# An antibody Fv against an actinomycete nuclear transport factor 2 family protein

A phenylalanine flanked by glycines marks the loop at the heart of this site, on a nuclear transport factor 2 family protein from Actinomycetes. A nearby helix and a proline-aspartate turn complete the surface. Every structure here, and every effect on binding, is predicted by computation and has not been measured.

Target sequence: MTTEALQSTAQDVEQIRRLTHDYAWAIDNFLLDDLVALFTEDAIFDMRGFGAPAESAGREAVRAAFSAMIDSLGGCVHLTMNHLVDVDGDTATGRVYCHAFVLNPDGSRAENLALYEDAYARTVDGWKFSSRVIKPLLAGAPASDT

Starting Fv: VH: EVQLVESGGGLVQPGKSLKLSCEASGFSYGSGYSHWVRQAPGRGLESVAYIRADGSDKKYADAVKGRFTVSRDNAKNLLFLQMNILKSEDTAMYYCARSIFNTLYWGQGTMVTVSS VL: DIQMTQSPSSLPASLGDRVTINCQASQDIENLLNWYQQKPGKAPKLLIYYAKFLVDGVPSRFSGSGSGRDSSFTISSLESEDIGSYYCQQSKDKFRTFGPGTKLEIK

This is the structural model for those sequences.
């Protein structure tokens, strides 16, 4: 692998990591248009692990899912971390942990842990999500006190 | 898995009170809207009330306004419907529902029968 | 409140028929409309959300369309398991309102 190829791959990884930060920023600030723009026209967004009624396929369905999510949120902060990225030419895959914080109505914090399973595609406008599958982590485990 | 379980239904005389409860489990979101929807025997679905998780936004059907009160206990993940001055017209299956992604997830309902 | 109407109220049909149920809102609800199926003694079950998207696991013979004030629901080829009542429901307003229902029966 040439020096130019290694530098090009490193730039791609940096851009893809920026994309995941842009996603978190857009959600947390309720920026629907910015959020949808991070996805390709035929992208998949899947939040069935969090109660979505179906996988969202295509930009119209993705916009519908985000619009419904934004309308239902009171406030949130998404911290994405431990991003693993594998670039293969004009496509890439990734895994991201997300620790999300939501303010409950009683003033307490709620939190969710999730694994994001991502695919990315290079477009004329830069790297975008071609898919994001969101899976809850450590959710619903039975308490064993008493 | 998302579950909603209603309780507190039964046979009650007109003019009396009844309190319905709904326990939610498996929901990952901390905020949102909860609903009570009823269905009289052989009739369609009628929304009774909704409440936002923080209690800041709620509304009632005209037919129950002033008689019914919706409330929550978020620490226990419970939704309530206090039904006062019950009428025979209030006889229905009462469903608890929660809004997720602008769709409703339903419980199995609890039957309220108002008759002498 | 947003008033919902629904036609027909009763729909006798034969197996294999194409059936269509219409729904109208008293004001513009965009694509914020859901379709539910209800079997006797059961809670309503979501089939279609956002006017046209199928819930996971719903057979492809079901479809929805429309926006604004007018929406429709279609079963392309009726099967015996499709018998029941069908309700449209607007989700534009937090106070959800339902169409009066369509009872689908085998004739």
């Amino acid at each position: 692998m040439t020096t130019e190829a290694l530098q090009s791959t490193a730039q791609d990884v940096e851009q893809i990591r920026r994309l995941t930060h842009d996603y978190a920023w857009a959600i947390d600030n309720f920026l629907l248009d910015d959020l949808v723009a991070l996805f390709t026209e035929d992208a998949i967004f899947d939040m069935r692990g969090f109660g979505a009624p179906a996988e969202s396929a295509g930009r119209e369905a993705v916009r519908a899912a985000f619009s419904a999510m934004i309308d239902s949120l009171g406030g949130c902060v998404h911290l994405t971390m431990n991003h693993l990225v594998d670039v293969d030419g004009d496509t890439a895959t990734g895994r991201v942990y997300c620790h999300a914080f939501v303010l409950n109505p009683d003033g307490s914090r709620a939190e969710n842990l999730a694994l994001y399973e991502d695919a990315y595609a290079r477009t004329v406008d830069g790297w975008k999500f071609s898919s994001r599958v969101i899976k809850p982590l450590l959710a619903g485990a039975p308490a064993s006190d008493t | 898995e998302v579950q909603l379980v209603e309780s507190g239904g039964g046979l009650v005389q007109p003019g009396k009170s009844l309190k319905l409860s709904c326990e939610a489990s498996g929901f990952s979101y901390g905020s949102g809207y909860s609903h009570w929807v009823r269905q009289a025997p052989g009739r369609g679905l009628e929304s009774v009330a909704y409440i936002r998780a923080d209690g800041s936004d709620k509304k009632y059907a005209d037919a129950v306004k002033g008689r019914f009160t919706v409330s929550r206990d978020n620490a226990k993940n419970l939704l309530f419907l206090q039904m006062n001055i019950l009428k025979s017209e209030d006889t229905a299956m009462y469903y608890c529902a929660r809004s997720i992604f602008n769709t409703l997830y339903w419980g199995q309902g609890t039957m309220v029968t108002v008759s002498s | 409140d947003i008033q919902m109407t629904q036609s027909p109220s009763s729909l006798p049909a034969s197996l294999g028929d194409r059936v269509t149920i219409n729904c109208q809102a008293s004001q513009d609800i965009e694509n914020l409309l859901n379709w539910y199926q209800q079997k006797p003694g059961k809670a309503p079950k979501l089939l279609i959300y956002y006017a046209k998207f199928l819930v996971d696991g719903v057979p492809s013979r079901f479809s929805g369309s429309g926006s604004g004030r007018d929406s429709s629901f279609t079963i392309s080829s009726l099967e015996s398991e499709d018998i029941g009542s069908y309700y449209c429901q607007q989700s534009k307003d937090k106070f959800r309102t339902f169409g009066p229902g369509t009872k689908l029966e085998i004739k």

Antibody residues carry H: or L: for the heavy or light chain and are numbered sequentially along each, while target residues have no prefix. Each mutant is made from the incumbent, the best design so far, and compared with it.

## CDR-H3 and the loop around F50

The first mutant combines H:A53E, H:I100N and H:F101V. H:A53 grazes P105, H:I100 rests on G51, and H:F101 lies against M47, G51, A52 and A68. It ranks far worse, and no reliable binding mode emerges. Shrinking the ring and making its neighbour polar probably costs nonpolar packing, though the new glutamate may share the blame.

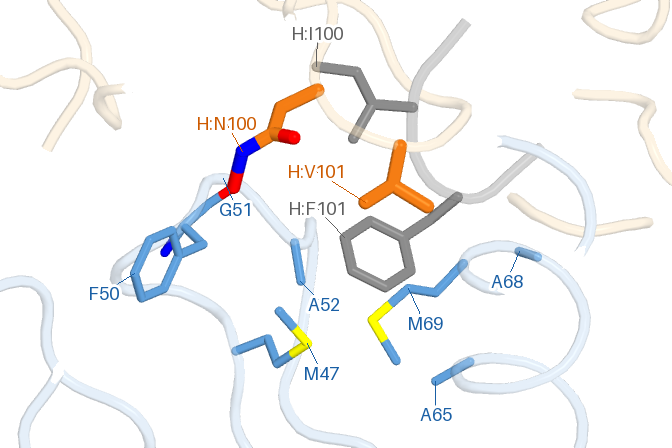
H:F101V and H:I100N near M47, F50, G51 and A68, with old side chains gray, new ones orange and target residues blue. Here and below, any dashes link polar atoms that lie close in one sampled model; the text goes by what most predictions agree on, which may be fewer bonds.

H:F101G removes the same ring, alongside L:Y50F and L:F53D in CDR-L2, where L:Y50 meets A64 and L:F53 meets E60 and A61. This also ranks far worse, with its placement uncertain. Glycine would leave a gap at the loop, and the aspartate would face a like charge in E60.

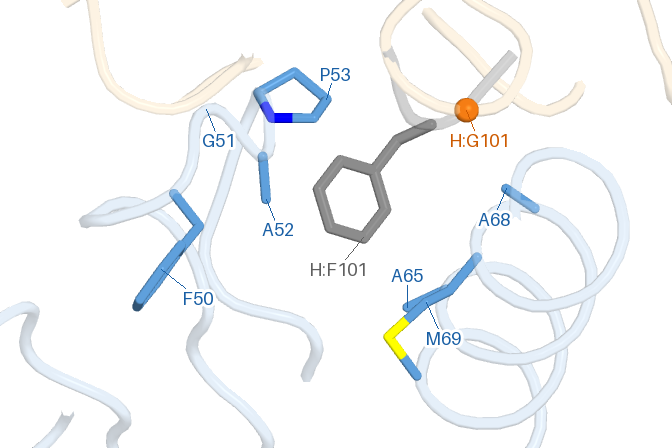
H:F101G, laid onto the incumbent's pose, near F50, G51, A52 and A68.

## The D106 turn and the helix at D71

Next come H:D54N, L:L32R and L:V55A. H:D54 sits against P105, L:L32 has no lasting contact, and L:V55 leans on P53. The mutant ranks better and becomes the incumbent. L:R32 forms a salt bridge with D71, H:N54 brushes D106 and S108, and L:A55 only skims P53 and A54. Elsewhere, L:L46 settles onto P53 and L:Y50 hydrogen-bonds to D71. Pairing one target aspartate and removing a negative charge near another are both plausible gains.

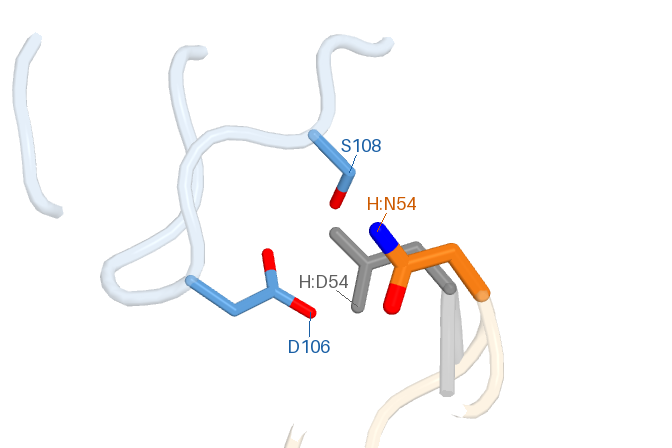
H:D54N beside D106 and S108, with the old binder laid onto the new pose.

H:F27L, H:R52K and L:Y50V reach across the site. In the new incumbent, H:F27 touches F50, P136 and A139, and H:R52 forms a salt bridge with D106. L:Y50 lies along A64, S67 and A68, hydrogen-bonding to D71 and the A68 backbone. The ranking is about the same, so the incumbent stays. H:L27 keeps P136 and A139, H:K52 moves to P105, and L:V50 keeps only A64. H:F101 also loses F50, and the contacts do not explain why so much loss costs so little.

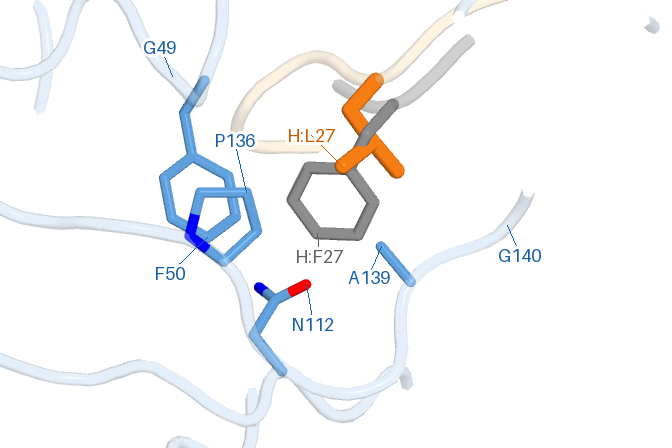
H:F27L near F50, P136 and A139.

Another mutant revisits two of those positions with H:F27Y and L:Y50I, and adds H:N102H at a residue in faint contact with A68 and D71. It ranks worse. H:Y27 adds N112, H:H102 packs against A68 and bonds to its backbone, and L:I50 retains only A64. Since valine gives up the same L:Y50 contacts without a net penalty, a likelier cause is that H:F101 now loses A68 as well as F50.

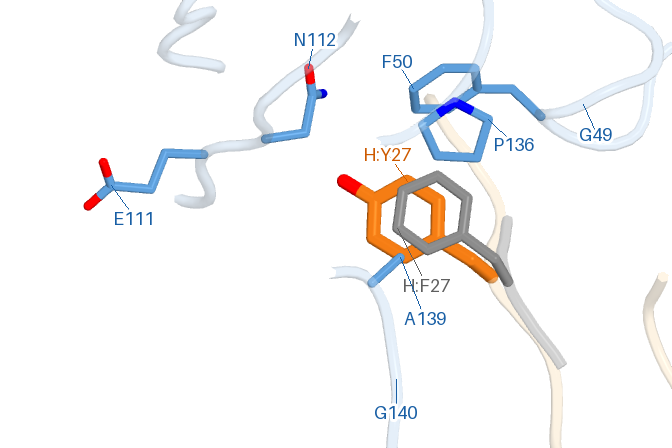
H:F27Y near F50, N112, P136 and A139.

## The nonpolar patch at M47 and M69

H:S56R, H:F101Y and L:Y50T arrive together. H:S56 lies at the fringe of D106, L:Y50 holds the helix, and H:F101 now spans M47, F50, G51, A52, A68 and M69. The result ranks far worse. H:R56 finds no stable partner, L:T50 touches only A64, and H:Y101 is left with M47, A52 and P53. Its hydroxyl may be hard to bury among the methionines, which would push the ring away from the helix.

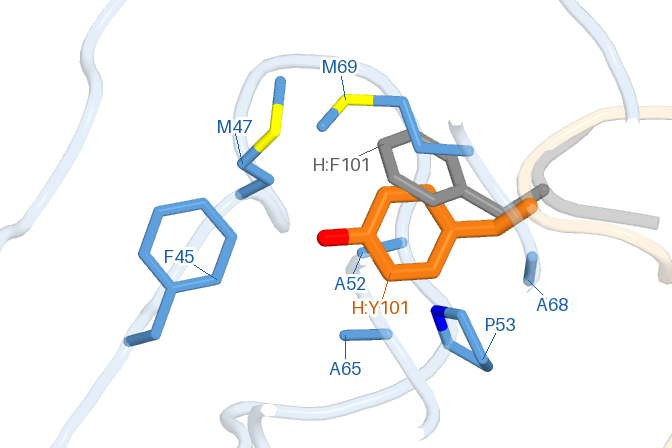
H:F101Y near M47, A52, P53, A68 and M69.

H:Y29D, H:F101R and L:D56E alter that ring and two other residues along the loop. H:Y29 nestles against M47, F50 and L73, with a backbone hydrogen bond to F50. L:D56 forms a salt bridge with R48, touches A54 and bonds backbone to backbone with P53. This mutant ranks far worse and yields no trustworthy complex. Burying charges where two aromatic rings met nonpolar surface seems a likelier cause than lengthening the acid.

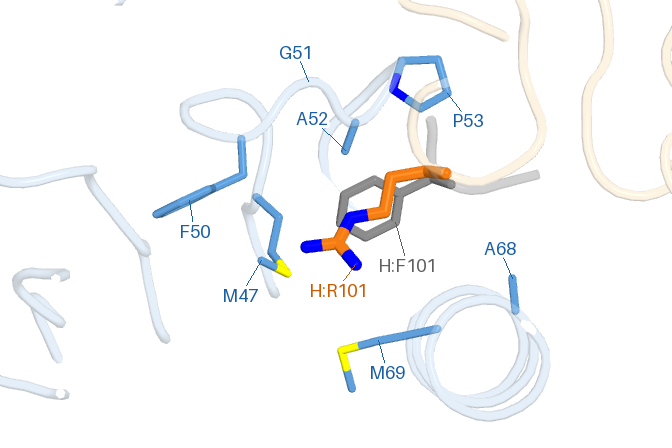
H:F101R near M47, F50, G51 and M69.

With H:Y29R, H:N102E and L:D56I, the same tyrosine and aspartate change, as does the asparagine at the edge of A68 and D71. Again the design ranks far worse, and the model cannot place it with confidence. Arginine would enter a nonpolar patch, glutamate would approach D71, and isoleucine cannot pair with R48. Any of these could hurt.

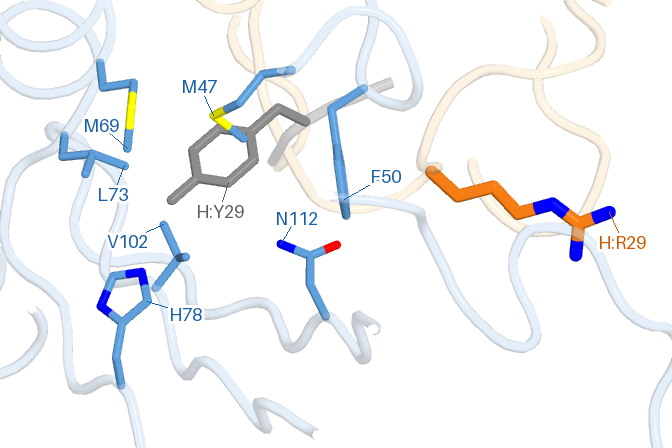
H:Y29R, laid onto the incumbent's pose, near M47, F50, L73 and V102.

The following mutant carries H:R52K, H:F101E and L:Y49H. These replace the salt-bridge partner of D106, the ring across the M47 patch, and a framework tyrosine covering P53 and A54. It ranks far worse, with no dependable pose. H:R52K has already appeared without a net loss, so suspicion falls on the buried glutamate and perhaps the histidine.

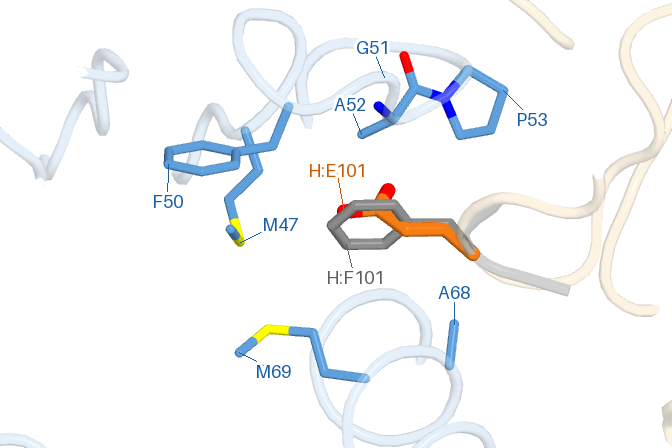
H:F101E, laid onto the incumbent's pose, near M47, F50, A68 and M69.

## Around P105 and P53

H:Y33F, H:R52L and H:Y105N each remove a polar or charged group. H:Y33 lightly touches P105 and D106, H:R52 pairs with D106, and H:Y105 hydrogen-bonds to the G51 backbone. The mutant ranks better, and all three changes carry forward. H:L52 packs against P105 and D106, H:F33 and H:N105 make no persistent contact, and H:F101 gains P53. Leucine may fit this turn well enough to outweigh an exposed salt bridge, although its share is not isolated.

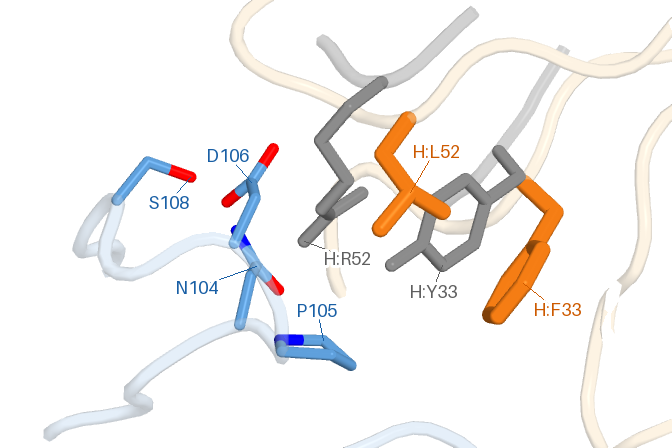
H:R52L and H:Y33F near N104, P105, D106 and S108.

H:D57S, H:I100L and H:F101Y follow. H:D57 just reaches D106, H:I100 rests on G51, and H:F101 bridges the loop and the helix. This one ranks worse. H:S57 and H:L100 have no steady partners. H:Y101 bonds to the F50 backbone but leaves M47, A68 and M69, while H:Y29 loses its own bond to F50. As before, tyrosine seems unable to sit where phenylalanine does.

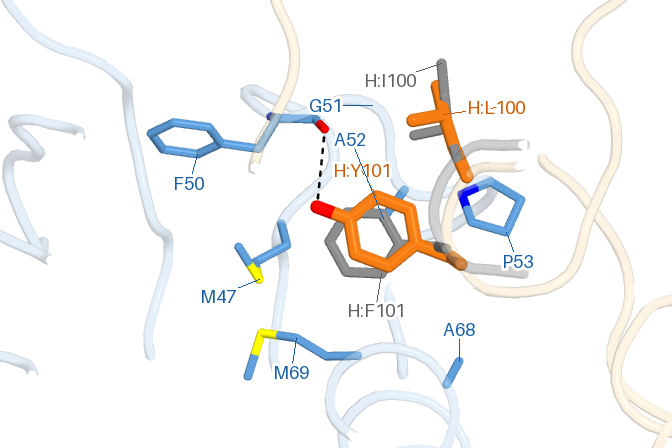
H:F101Y and H:I100L near M47, F50, G51 and M69.

In the mutant with H:G26N, H:S28K and L:D56Y, the old residues are a glycine with no regular contact, a serine grazing F50, and the aspartate paired with R48. It ranks worse. H:N26 stays clear of the target, H:K28 reaches A139, and L:Y56 keeps only the backbone bond to P53. H:F27 loses F50 and P136, and H:Y29 loses its bond to F50. Both the missing salt bridge and a disturbed CDR-H1 could contribute.

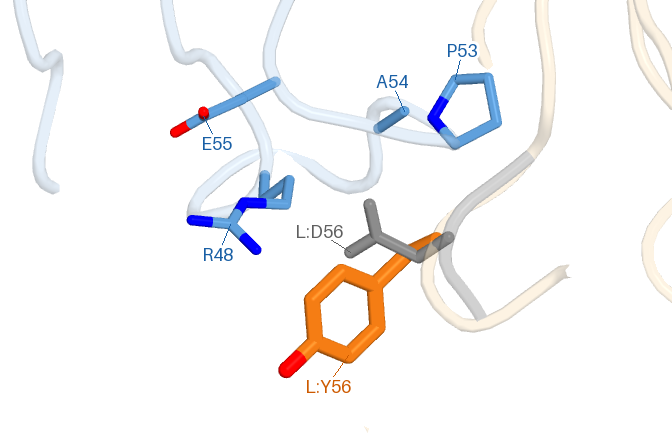
L:D56Y near R48, P53, A54 and E55.

## The helix face from A64 to D71

H:N102R, L:Y49F and L:Y50M come next. H:N102 now hydrogen-bonds to D71, L:Y49 covers P53 and A54, and L:Y50 lies on S67 and A68, bonding to D71 and the A68 backbone. The combination ranks worse. H:R102 touches A68 and forms a salt bridge with D71, L:F49 keeps its contacts, L:M50 meets only A64, and H:F101 loses F50. With L:R32 already nearby, another arginine may add too little to offset the lost packing.

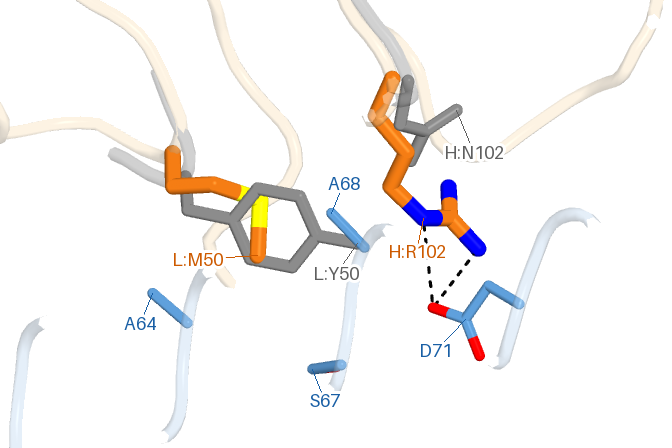
L:Y50M and H:N102R along A64, S67, A68 and D71.

H:N102L, H:T103V and H:N105Y all fall in CDR-H3. H:N102 bonds to D71, H:T103 skims P53, and H:N105 has no steady contact. This mutant ranks better and takes over as incumbent. H:L102 packs on A68, H:V103 still only skims P53, and the restored H:Y105 regains its bond to G51. L:R32 adds a hydrogen bond to S67. These gains apparently outweigh H:F101 leaving P53 and A68, L:Y50 leaving S67, and L:E30 nearing the like charge of D71. The return of tyrosine also suggests that H:Y105N was not the source of the earlier gain.

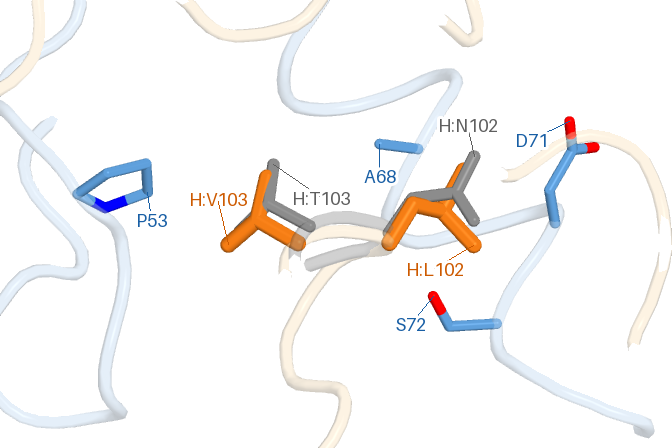
H:N102L and H:T103V near P53, A68, D71 and S72.

## The charged rim: R48, D71 and D106

H:L52A, L:R32G and L:D56M change the residues facing D106, D71 and R48, respectively. H:L52 packs against its partner, the other two form salt bridges, and L:R32 also bonds to S67. The mutant ranks far worse. H:A52 still touches D106, L:G32 has no lasting contact, and H:F33 loses P105. L:M56 keeps its packing and its backbone bond to P53, but carries no charge. Losing both salt bridges is the probable main cost.

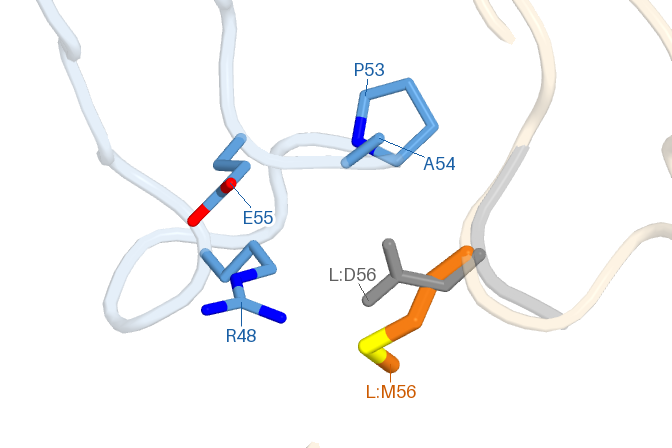
L:D56M near R48, P53, A54 and E55.

H:N54D, H:V103T and L:R32L return three positions to their starting residues. H:N54 packs and hydrogen-bonds at D106, H:V103 brushes P53, and L:R32 holds S67 and D71. The reversion ranks worse. H:D54 keeps a backbone bond but brings a like charge to D106, H:T103 still brushes P53, and L:L32 falls out of contact. H:F33 also loses P105, and H:F101 loses F50. This fits the idea that charge matters at the two aspartates, without separating their contributions.

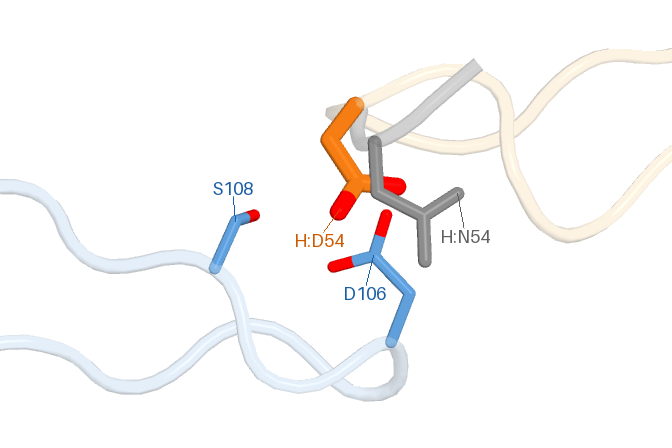
H:N54D beside D106 and S108.

## The resulting design

The best design is the incumbent established by H:N102L, H:T103V and H:N105Y. It ranks far better than the start, and its interface is predicted with confidence. Its net changes are H:Y33F, H:R52L, H:D54N, H:N102L, H:T103V, L:L32R and L:V55A.

Final Fv: VH: EVQLVESGGGLVQPGKSLKLSCEASGFSYGSGFSHWVRQAPGRGLESVAYILANGSDKKYADAVKGRFTVSRDNAKNLLFLQMNILKSEDTAMYYCARSIFLVLYWGQGTMVTVSS VL: DIQMTQSPSSLPASLGDRVTINCQASQDIENRLNWYQQKPGKAPKLLIYYAKFLADGVPSRFSGSGSGRDSSFTISSLESEDIGSYYCQQSKDKFRTFGPGTKLEIK

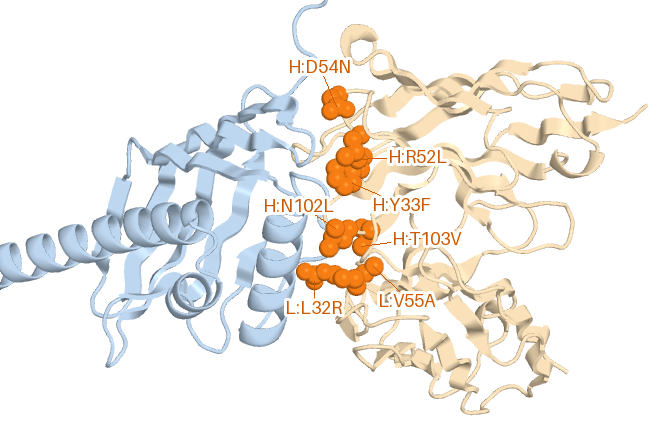
The whole final complex, with the target pale blue, the binder pale orange and side chains that differ from the start as orange spheres.

## What the target wants

The predictions favor aromatic packing against M47, F50 and M69, supplied by H:F101 and H:Y29. Every mutant that replaces either ranks worse or far worse, even with tyrosine at H:101, though each carries other changes too. Around this core they favor nonpolar contact from H:I100 at G51, H:L102 at A68 and H:L52 at the D106 turn, with L:Y49 covering P53 and A54. H:F27 and L:Y50 look more negotiable, since one mutant replaces both without a net cost.

At the rim, the predictions favor aspartate at L:56 for R48, arginine at L:32 for D71 and S67, and neutral asparagine at H:54 beside D106. They disfavor small or charged residues in the core, an acid at H:54, and new polar contacts that come at the expense of H:F101's packing.